# Nanobody edits against ribonuclease VapC9

Target, ribonuclease VapC9: MAFNRIWGDKIHKTVILDSNAILMFFEFSIDWEKELSRLLGGYHLVVPTAVIQELRILATRNKGQKKAAAALKLIGKYDTISQEANTADEALMKIAEKTQGIVVTNDIELRDRLKNRGFPVIFLRGKKKLVLDE

Starting nanobody, numbered sequentially rather than by an antibody scheme: QVQLQESGGGLVQPGGSLRLSCAASGSVFSIIFMGWYRQPPGKQREWVATITSSGKISYADSVKGRFAISRDNAKNTVYLQMNDLKPEDTAVYYCNAFARGTESWGQGTQVTVSS

Predicted structure:
């Protein structure tokens, strides 16, 4: 007897990208997908719509606009997730709770807020490696 | 590529219980997480509960302690046990699956909590 199962033998961790992490990956030419695979094995990247909006705003400024525009193009291949919130940080917090996902950010304040609520975080250390802080 | 079919809705008195079912078919191995949303009359759709591929569970504050999400992998089915139902739980309940490349929704099942 054969049947399909929702979660067979594979486990996928949801990974939620923050705008500052994306910009740092471009700044330091980080292969984030290779690093995420190393840290997690199976994962699924999502980009919150609030993060896309932040990058669009940055792409209209004089400073940093080329980096933000390039980031928008590259992340266009990833799935997006919508979350109503007053700020991008609040959206990230709610998505982390809803999906039990791992936020990727180098914002110290956001990292602290996520850790205080028991959510894991991934951040870039030394311009080279992603680190998982559980 | 994932099809979802809800069932189990109905009319129930306050304090009662219902169990919703969501059967998934199609590309079910691509599902990353599944969950339940609801749309109360005249309101926007709101998140209720999620279960991930690793079995982690989360709930909206409004339903914690009253609702329980679970799964039966042999049947490709996710459940929502709703206890101590209140009139404000009245809504169309939607099953949701987030899969690689797409998000899928069921057609919804009506839950009405009324004296």
């Amino acid at each position: 007897m054969a049947f399909n199962r929702i979660w067979g033998d594979k486990i996928h961790k949801t990974v939620i990208l923050d705008s500052n992490a994306i910009l740092m990956f471009f700044e330091f030419s980080i292969d984030w997908e290779k690093e995420l695979s190393r840290l997690l094995g199976g994962y699924h990247l999502v980009v919150p719509t609030a993060v896309i909006q932040e990058l669009r705003i940055l792409a209209t400024r004089n400073k940093g606009q080329k980096k933000a525009a390039a980031a928008l193009k590259l992340i266009g291949k990833y799935d997006t997730i919508s979350q109503e919130a007053n700020t991008a940080d609040e959206a990230l917090m709610k998505i982390a709770e809803k999906t039990q996902g791992i936020v990727v950010t180098n914002d110290i304040e956001l990292r602290d807020r996520l850790k205080n609520r028991g959510f894991p975080v991934i951040f870039l250390r030394g311009k080279k490696k992603l680190v998982l802080d559980e | 590529q994932v099809q979802l079919q809800e069932s189990g809705g109905g009319l129930v008195q306050p304090g009662g219980s219902l169990r919703l079912s969501c059967a998934a078919s199609g590309s079910v191995f691509s599902i990353i997480f599944m969950g339940w949303y609801r749309q109360p009359p005249g309101k926007q759709r709101e998140w209720v509960a999620t279960i991930t591929s690793s079995g982690k569970i989360s709930y909206a504050d409004s339903v914690k302690g009253r609702f329980a999400i679970s799964r039966d992998n042999a049947k490709n089915t996710v459940y929502l046990q709703m206890n101590d139902l209140k009139p404000e739980d009245t809504a169309v309940y939607y099953c949701n699956a987030f899969a690689r490349g797409t998000e899928s929704w069921g057609q919804g099942t009506q839950v009405t909590v009324s004296s």

All structures and all gains or losses in binding described here were computed, not measured.

## S58D and G101W

With S58D in CDR2 and G101W in CDR3, the variant ranked far worse than the starting design, the first baseline. It had no reliable pose. S58 had hydrogen-bonded to the backbone of target E97 and K98, and G101's backbone to target D79. Aspartate may have been repelled by E97, or tryptophan may have been too large.

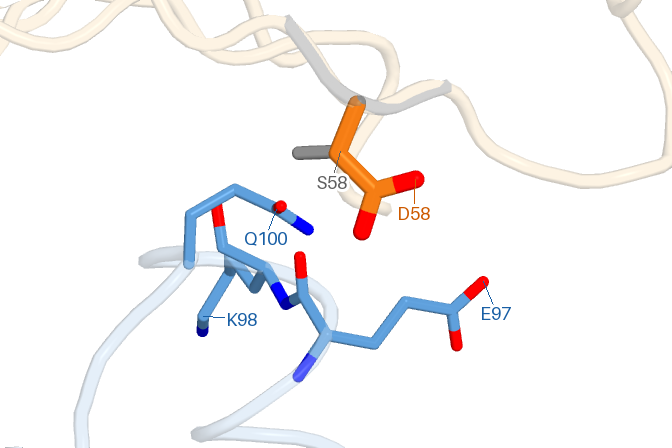
S58D on the baseline pose near target E97, K98 and Q100, with the old side chain gray, the new orange and the target blue. Only one of the repeated predictions is pictured each time, with dashes for its possible hydrogen bonds; a bond that most other predictions lack is treated as absent in the text.

## V28W, S53W and R100W

V28W, S53W and R100W, one in each CDR, made a much poorer predicted binder that could not be placed confidently. V28 had touched target I6, S53 target W7 and H12, and R100 target Y43 and H44. Tryptophan plausibly crowded these sites or disrupted the hydrogen bonds of S53 and R100.

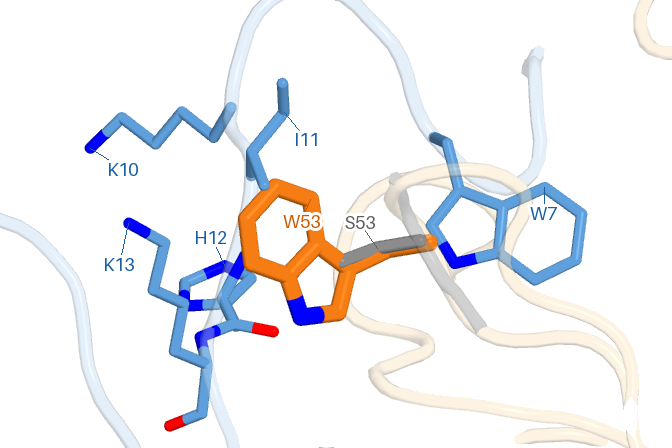
S53W on the baseline pose near target W7 and H12.

## S53T and F98M

The modelled interface deteriorated sharply with S53T and F98M. Threonine preserved serine's contacts with target W7 and H12. Methionine still reached target H44 and D79 but lost V46, suggesting that a flexible chain covered this patch less well than a ring.

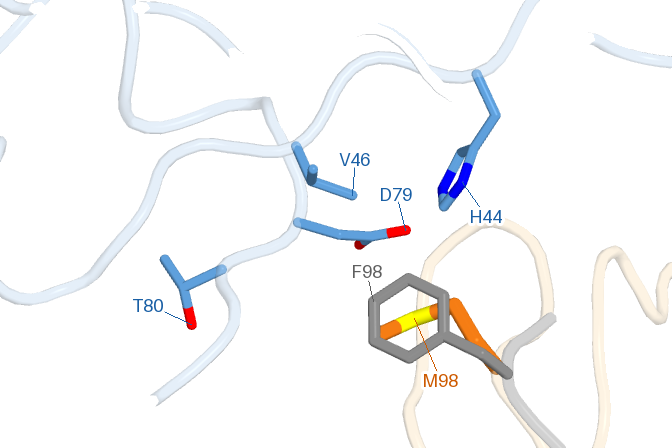
F98M near target H44, V46 and D79.

## I32K, F98W and R100G

I32K in CDR1, with F98W and R100G, scored far below the baseline and gave no dependable pose. All three original residues had leaned on target H44. Adding a charge, enlarging a ring and removing a side chain may together have dismantled that shared contact.

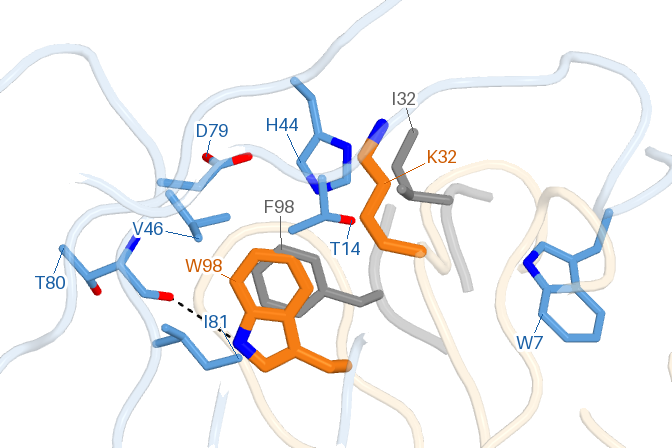
F98W and I32K near target H44, V46 and D79.

## S53T and G101P

Pairing S53T with G101P ranked far worse, with the pose unresolved. Proline restricts the backbone and lacks an amide hydrogen, which could have cost position 101 its bond to target D79. S53T had earlier kept its contacts, though that variant also fared badly.

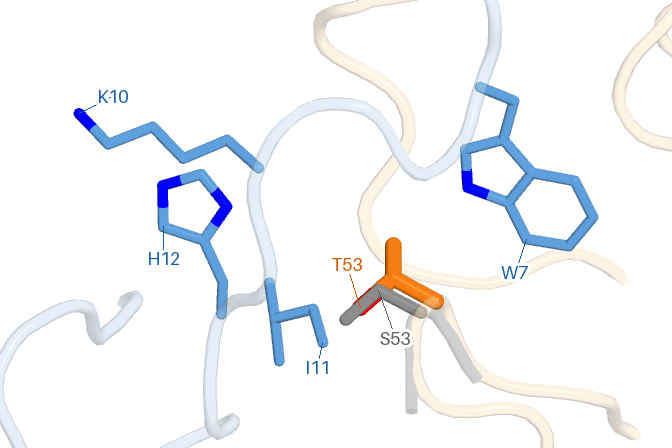
S53T near target W7, I11 and H12.

## F29S, I32F and S54G

The modelled interaction got stronger with F29S, I32F and S54G, and this variant became the baseline. F32 lay against target H12 and H44 as isoleucine had, perhaps offering the histidines a broader surface. G54, like serine, only grazed target I11. Position 29 gave up target R5 and G8, and binder R100 let go of target Y43 and H44, so the contacts did not readily explain the gain.

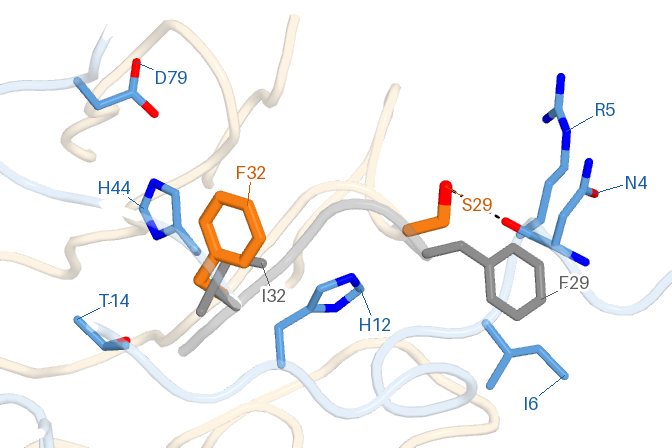
I32F and F29S near target R5, H12 and H44.

## F33L, S58A and F98H

F33L, S58A and F98H produced a better predicted binder, and all were carried forward. The pose shifted. L33 added target I81 to the existing T99 contact, while A58 traded backbone hydrogen bonds for packing against target K98 and Q100. H98 left target H44, V46, D79 and T80, kept I81 and hydrogen-bonded to S82, which phenylalanine's ring could not do.

Binder F32 moved from target H12 toward D79, G101 lost its bond to D79, and G54 gained a backbone-to-backbone bond with H12. The benefit may have come from this overall reseating.

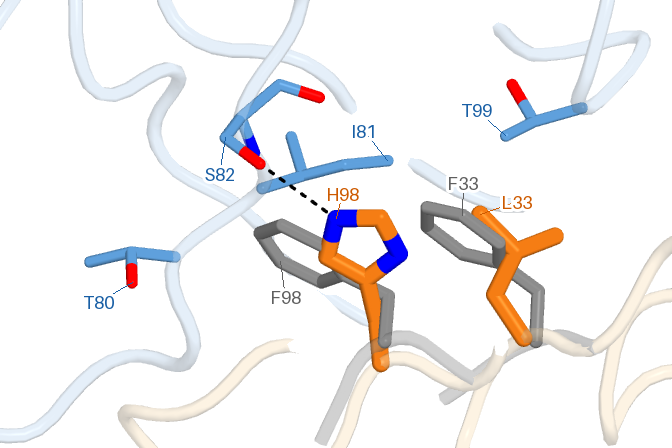
F98H and F33L near target I81, S82 and T99, with the earlier binder laid onto the new pose.

## F32I, T50F and R100L

F32I, T50F and R100L scored far below the baseline, leaving no trustworthy pose. F32 had covered target H44, V46 and D79, T50 had hydrogen-bonded to the backbone of target K98, and R100 had by now formed a salt bridge with D79. Nonpolar side chains at 50 and 100 could not reproduce those polar links.

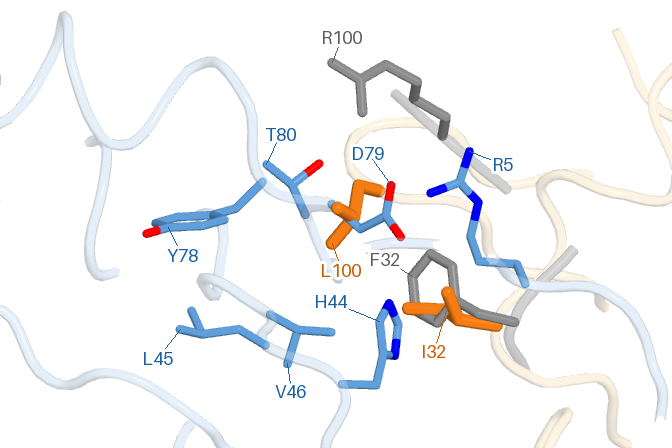
R100L and F32I on the baseline pose near target H44, V46 and D79.

## S30D and T52Y

S30D and T52Y made the modelled interaction much weaker. Position 30 had no lasting contact either way. Y52 kept target T99 and added hydrogen bonds to T14 and H44, but binder L33 lost T99, and G54's backbone bond switched from target H12 to W7. The larger ring may have gained contacts by displacing its neighbours.

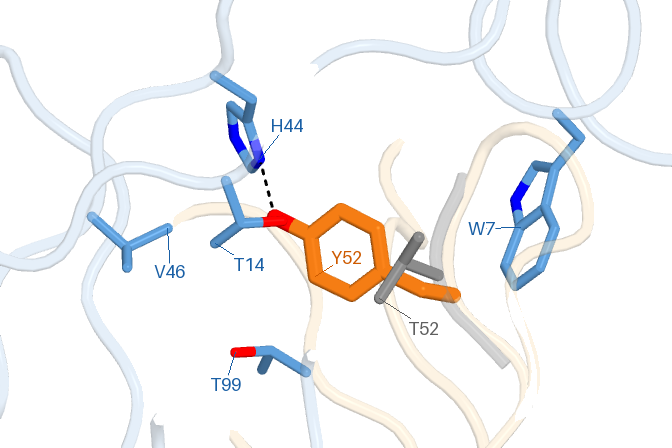
T52Y near target T14, H44 and T99.

## F32L, G54T and R100E

The variant with F32L, G54T and R100E ranked far worse and lacked a credible pose. Glutamate put a negative charge where arginine had paired with target D79. Leucine removed the ring over target H44, and threonine may have strained the loop that bonded to target H12.

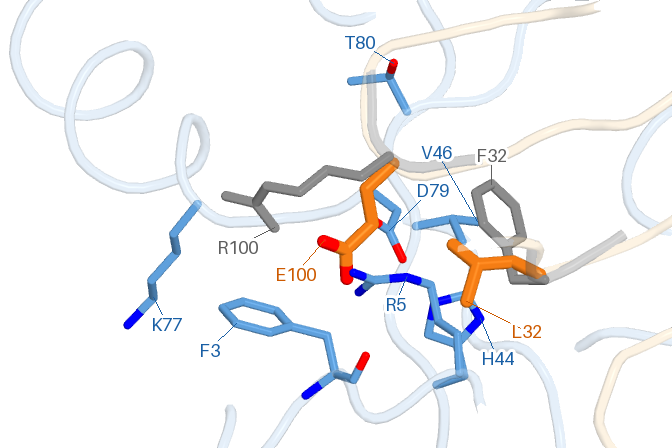
F32L and R100E on the baseline pose near target H44, V46 and D79.

## K56Y and G101S

The modelled interface improved with K56Y and G101S, making this the new baseline. K56 in CDR2 had touched target K13 and Q100, and tyrosine extended that footprint to I11 and H12. It plausibly helped by adding surface and removing a positive charge beside K13. S101, like glycine, only brushed target T80, but neighbouring R100 gained a backbone-to-backbone bond with T80, so either edit could have contributed.

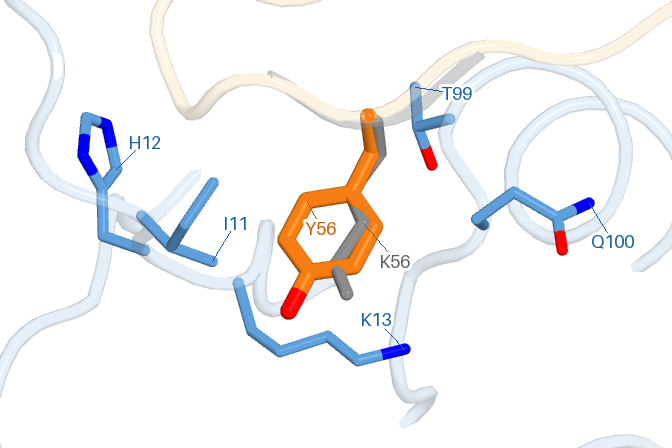
K56Y near target I11, H12, K13 and Q100.

## S29N and G55F

S29N and G55F scored about level with the baseline and were not kept. N29 remained at the fringe of target R5 and I6. F55 spread across target G8 through I11, and binder S53 and G54 gained bonds to target H12. Binder I31 lost its backbone bond to target W7, possibly offsetting these gains.

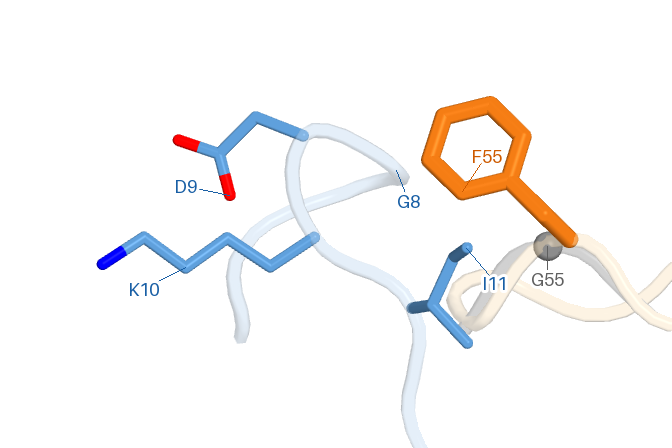
G55F near target G8, D9, K10 and I11.

## S29L and L33Y

S29L and L33Y yielded a far poorer predicted binder. L29 gained packing on target I6, but Y33 touched target I81 instead of T99, and framework Y37 stopped packing against target K98. Tyrosine may have fitted poorly here, loosening the hold on K98 and T99.

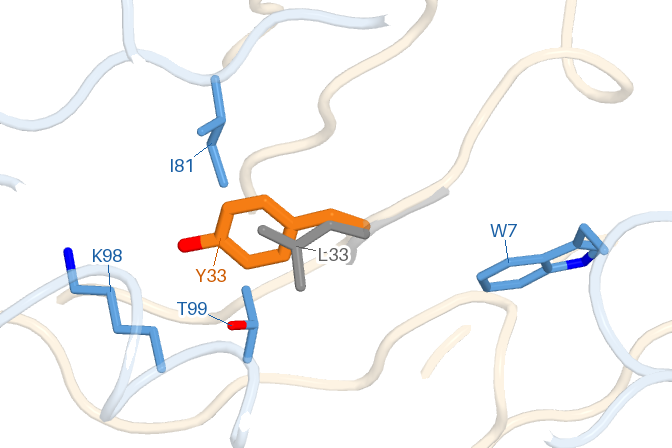
L33Y near target I81, K98 and T99.

## V28I, Y56A and A58L

With V28I, Y56A and A58L, the variant ranked worse. Alanine surrendered nearly all of tyrosine's footprint, a likely cost. L58 added target T99 and I28 formed a backbone bond to target W7, but the pose shifted: binder I31 slid from W7 to I6, and Y37 lost its packing on target K98.

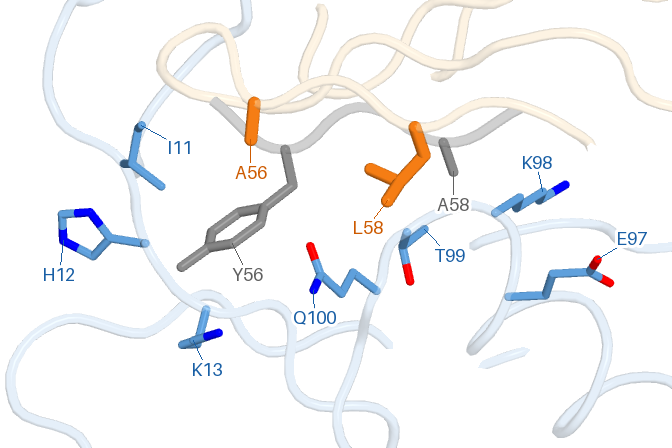
A58L and Y56A near target I11, H12, K98 and Q100.

## S29P, I31V and G54E

The modelled interface deteriorated greatly with S29P, I31V and G54E. P29 barely met target I6, and V31's backbone bond went to I6 instead of W7. E54 packed on target I11 and H12 without glycine's backbone bond, while binder Y56 lost both residues, suggesting that glutamate displaced it. Framework D61 also approached the like-charged target E97.

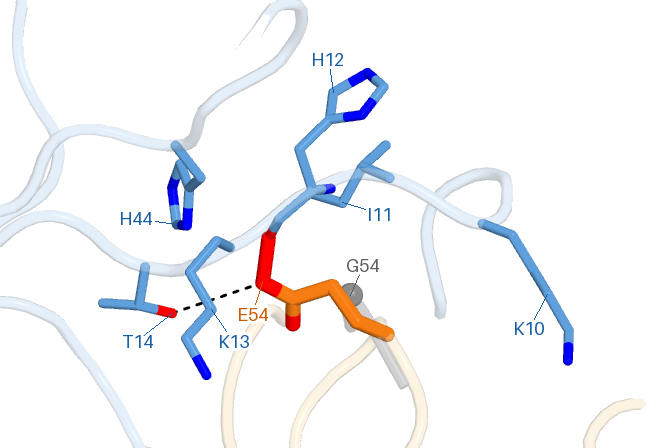
G54E near target I11, H12 and K13.

## F32V and I51D

F32V and I51D scored far below the baseline. Valine retained target H44 and D79 but no longer reached V46 or I81. D51 in CDR2 still touched target W7, setting a charge against a ring that probably preferred isoleucine. Binder H98 gained bonds to target S82, but L33 lost T99 and Y37 its packing on K98.

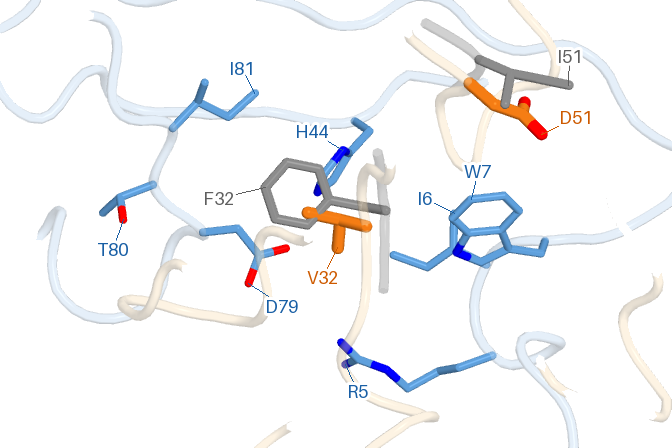
F32V and I51D near target W7, H44, D79 and I81.

## F32V, G54D and S101R

F32V, G54D and S101R left the modelled interaction much weaker, with no convincing pose. Valine again shrank position 32, aspartate replaced the glycine bonded to target H12, and arginine added bulk beside target T80. The first two echoed earlier losses, but their effects could not be separated.

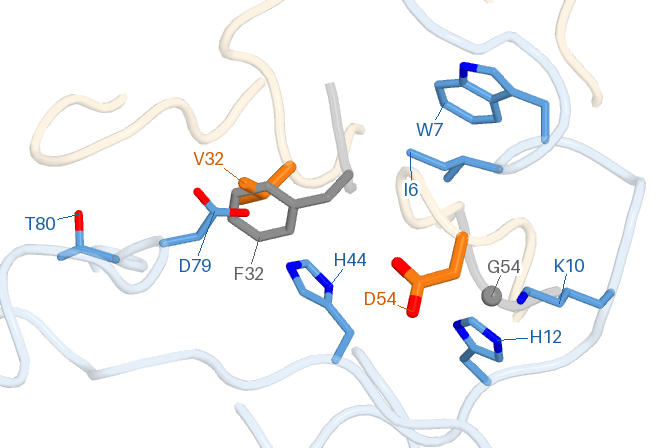
F32V and G54D near target H12, H44 and D79.

## The final design and what the predictions favor

The best design was the K56Y and G101S variant, which also carried F29S, I32F, F33L, S54G, S58A and F98H. It ranked far better than the start and had a confidently predicted interface.

Final nanobody: QVQLQESGGGLVQPGGSLRLSCAASGSVSSIFLMGWYRQPPGKQREWVATITSGGYIAYADSVKGRFAISRDNAKNTVYLQMNDLKPEDTAVYYCNAHARSTESWGQGTQVTVSS

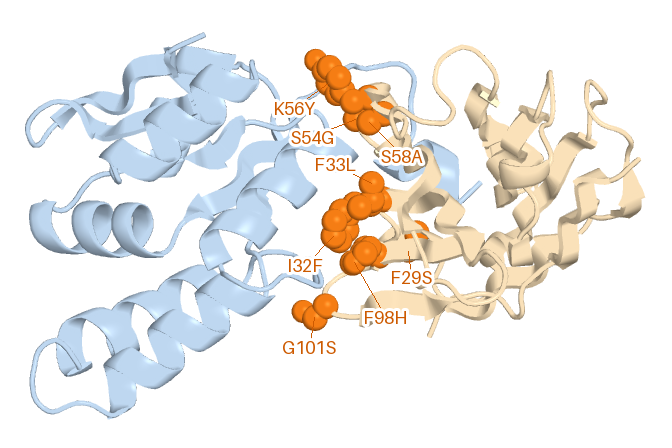
The final complex, with the target pale blue, the binder pale orange and the changed side chains as orange spheres.

No edit was tested alone, so these preferences are inferences. The predictions favored an aromatic ring at binder 32, spanning target H44, V46, D79 and I81, and another at 56, covering target I11 through K13 and Q100. They favored glycine at 54, bonded to the backbone of target H12, and arginine at 100, paired with target D79. Leucine at 33 suited target T99, and histidine at 98 suited I81.

Target W7 was held by binder I31, M34, I51, S53 and R71, favoring mostly nonpolar packing. Target K98 was held by Y37, W47, T50 and A58, favoring a hydrogen-bonding side chain at 50 and a small one at 58.

The predictions argued against shrinking F32 or Y56, replacing G54 or R100, adding bulk at 50, 52 or 53, and placing acids near target W7, D79 or E97. Extra contacts did not pay when they came with a looser hold on target W7, H12 or K98.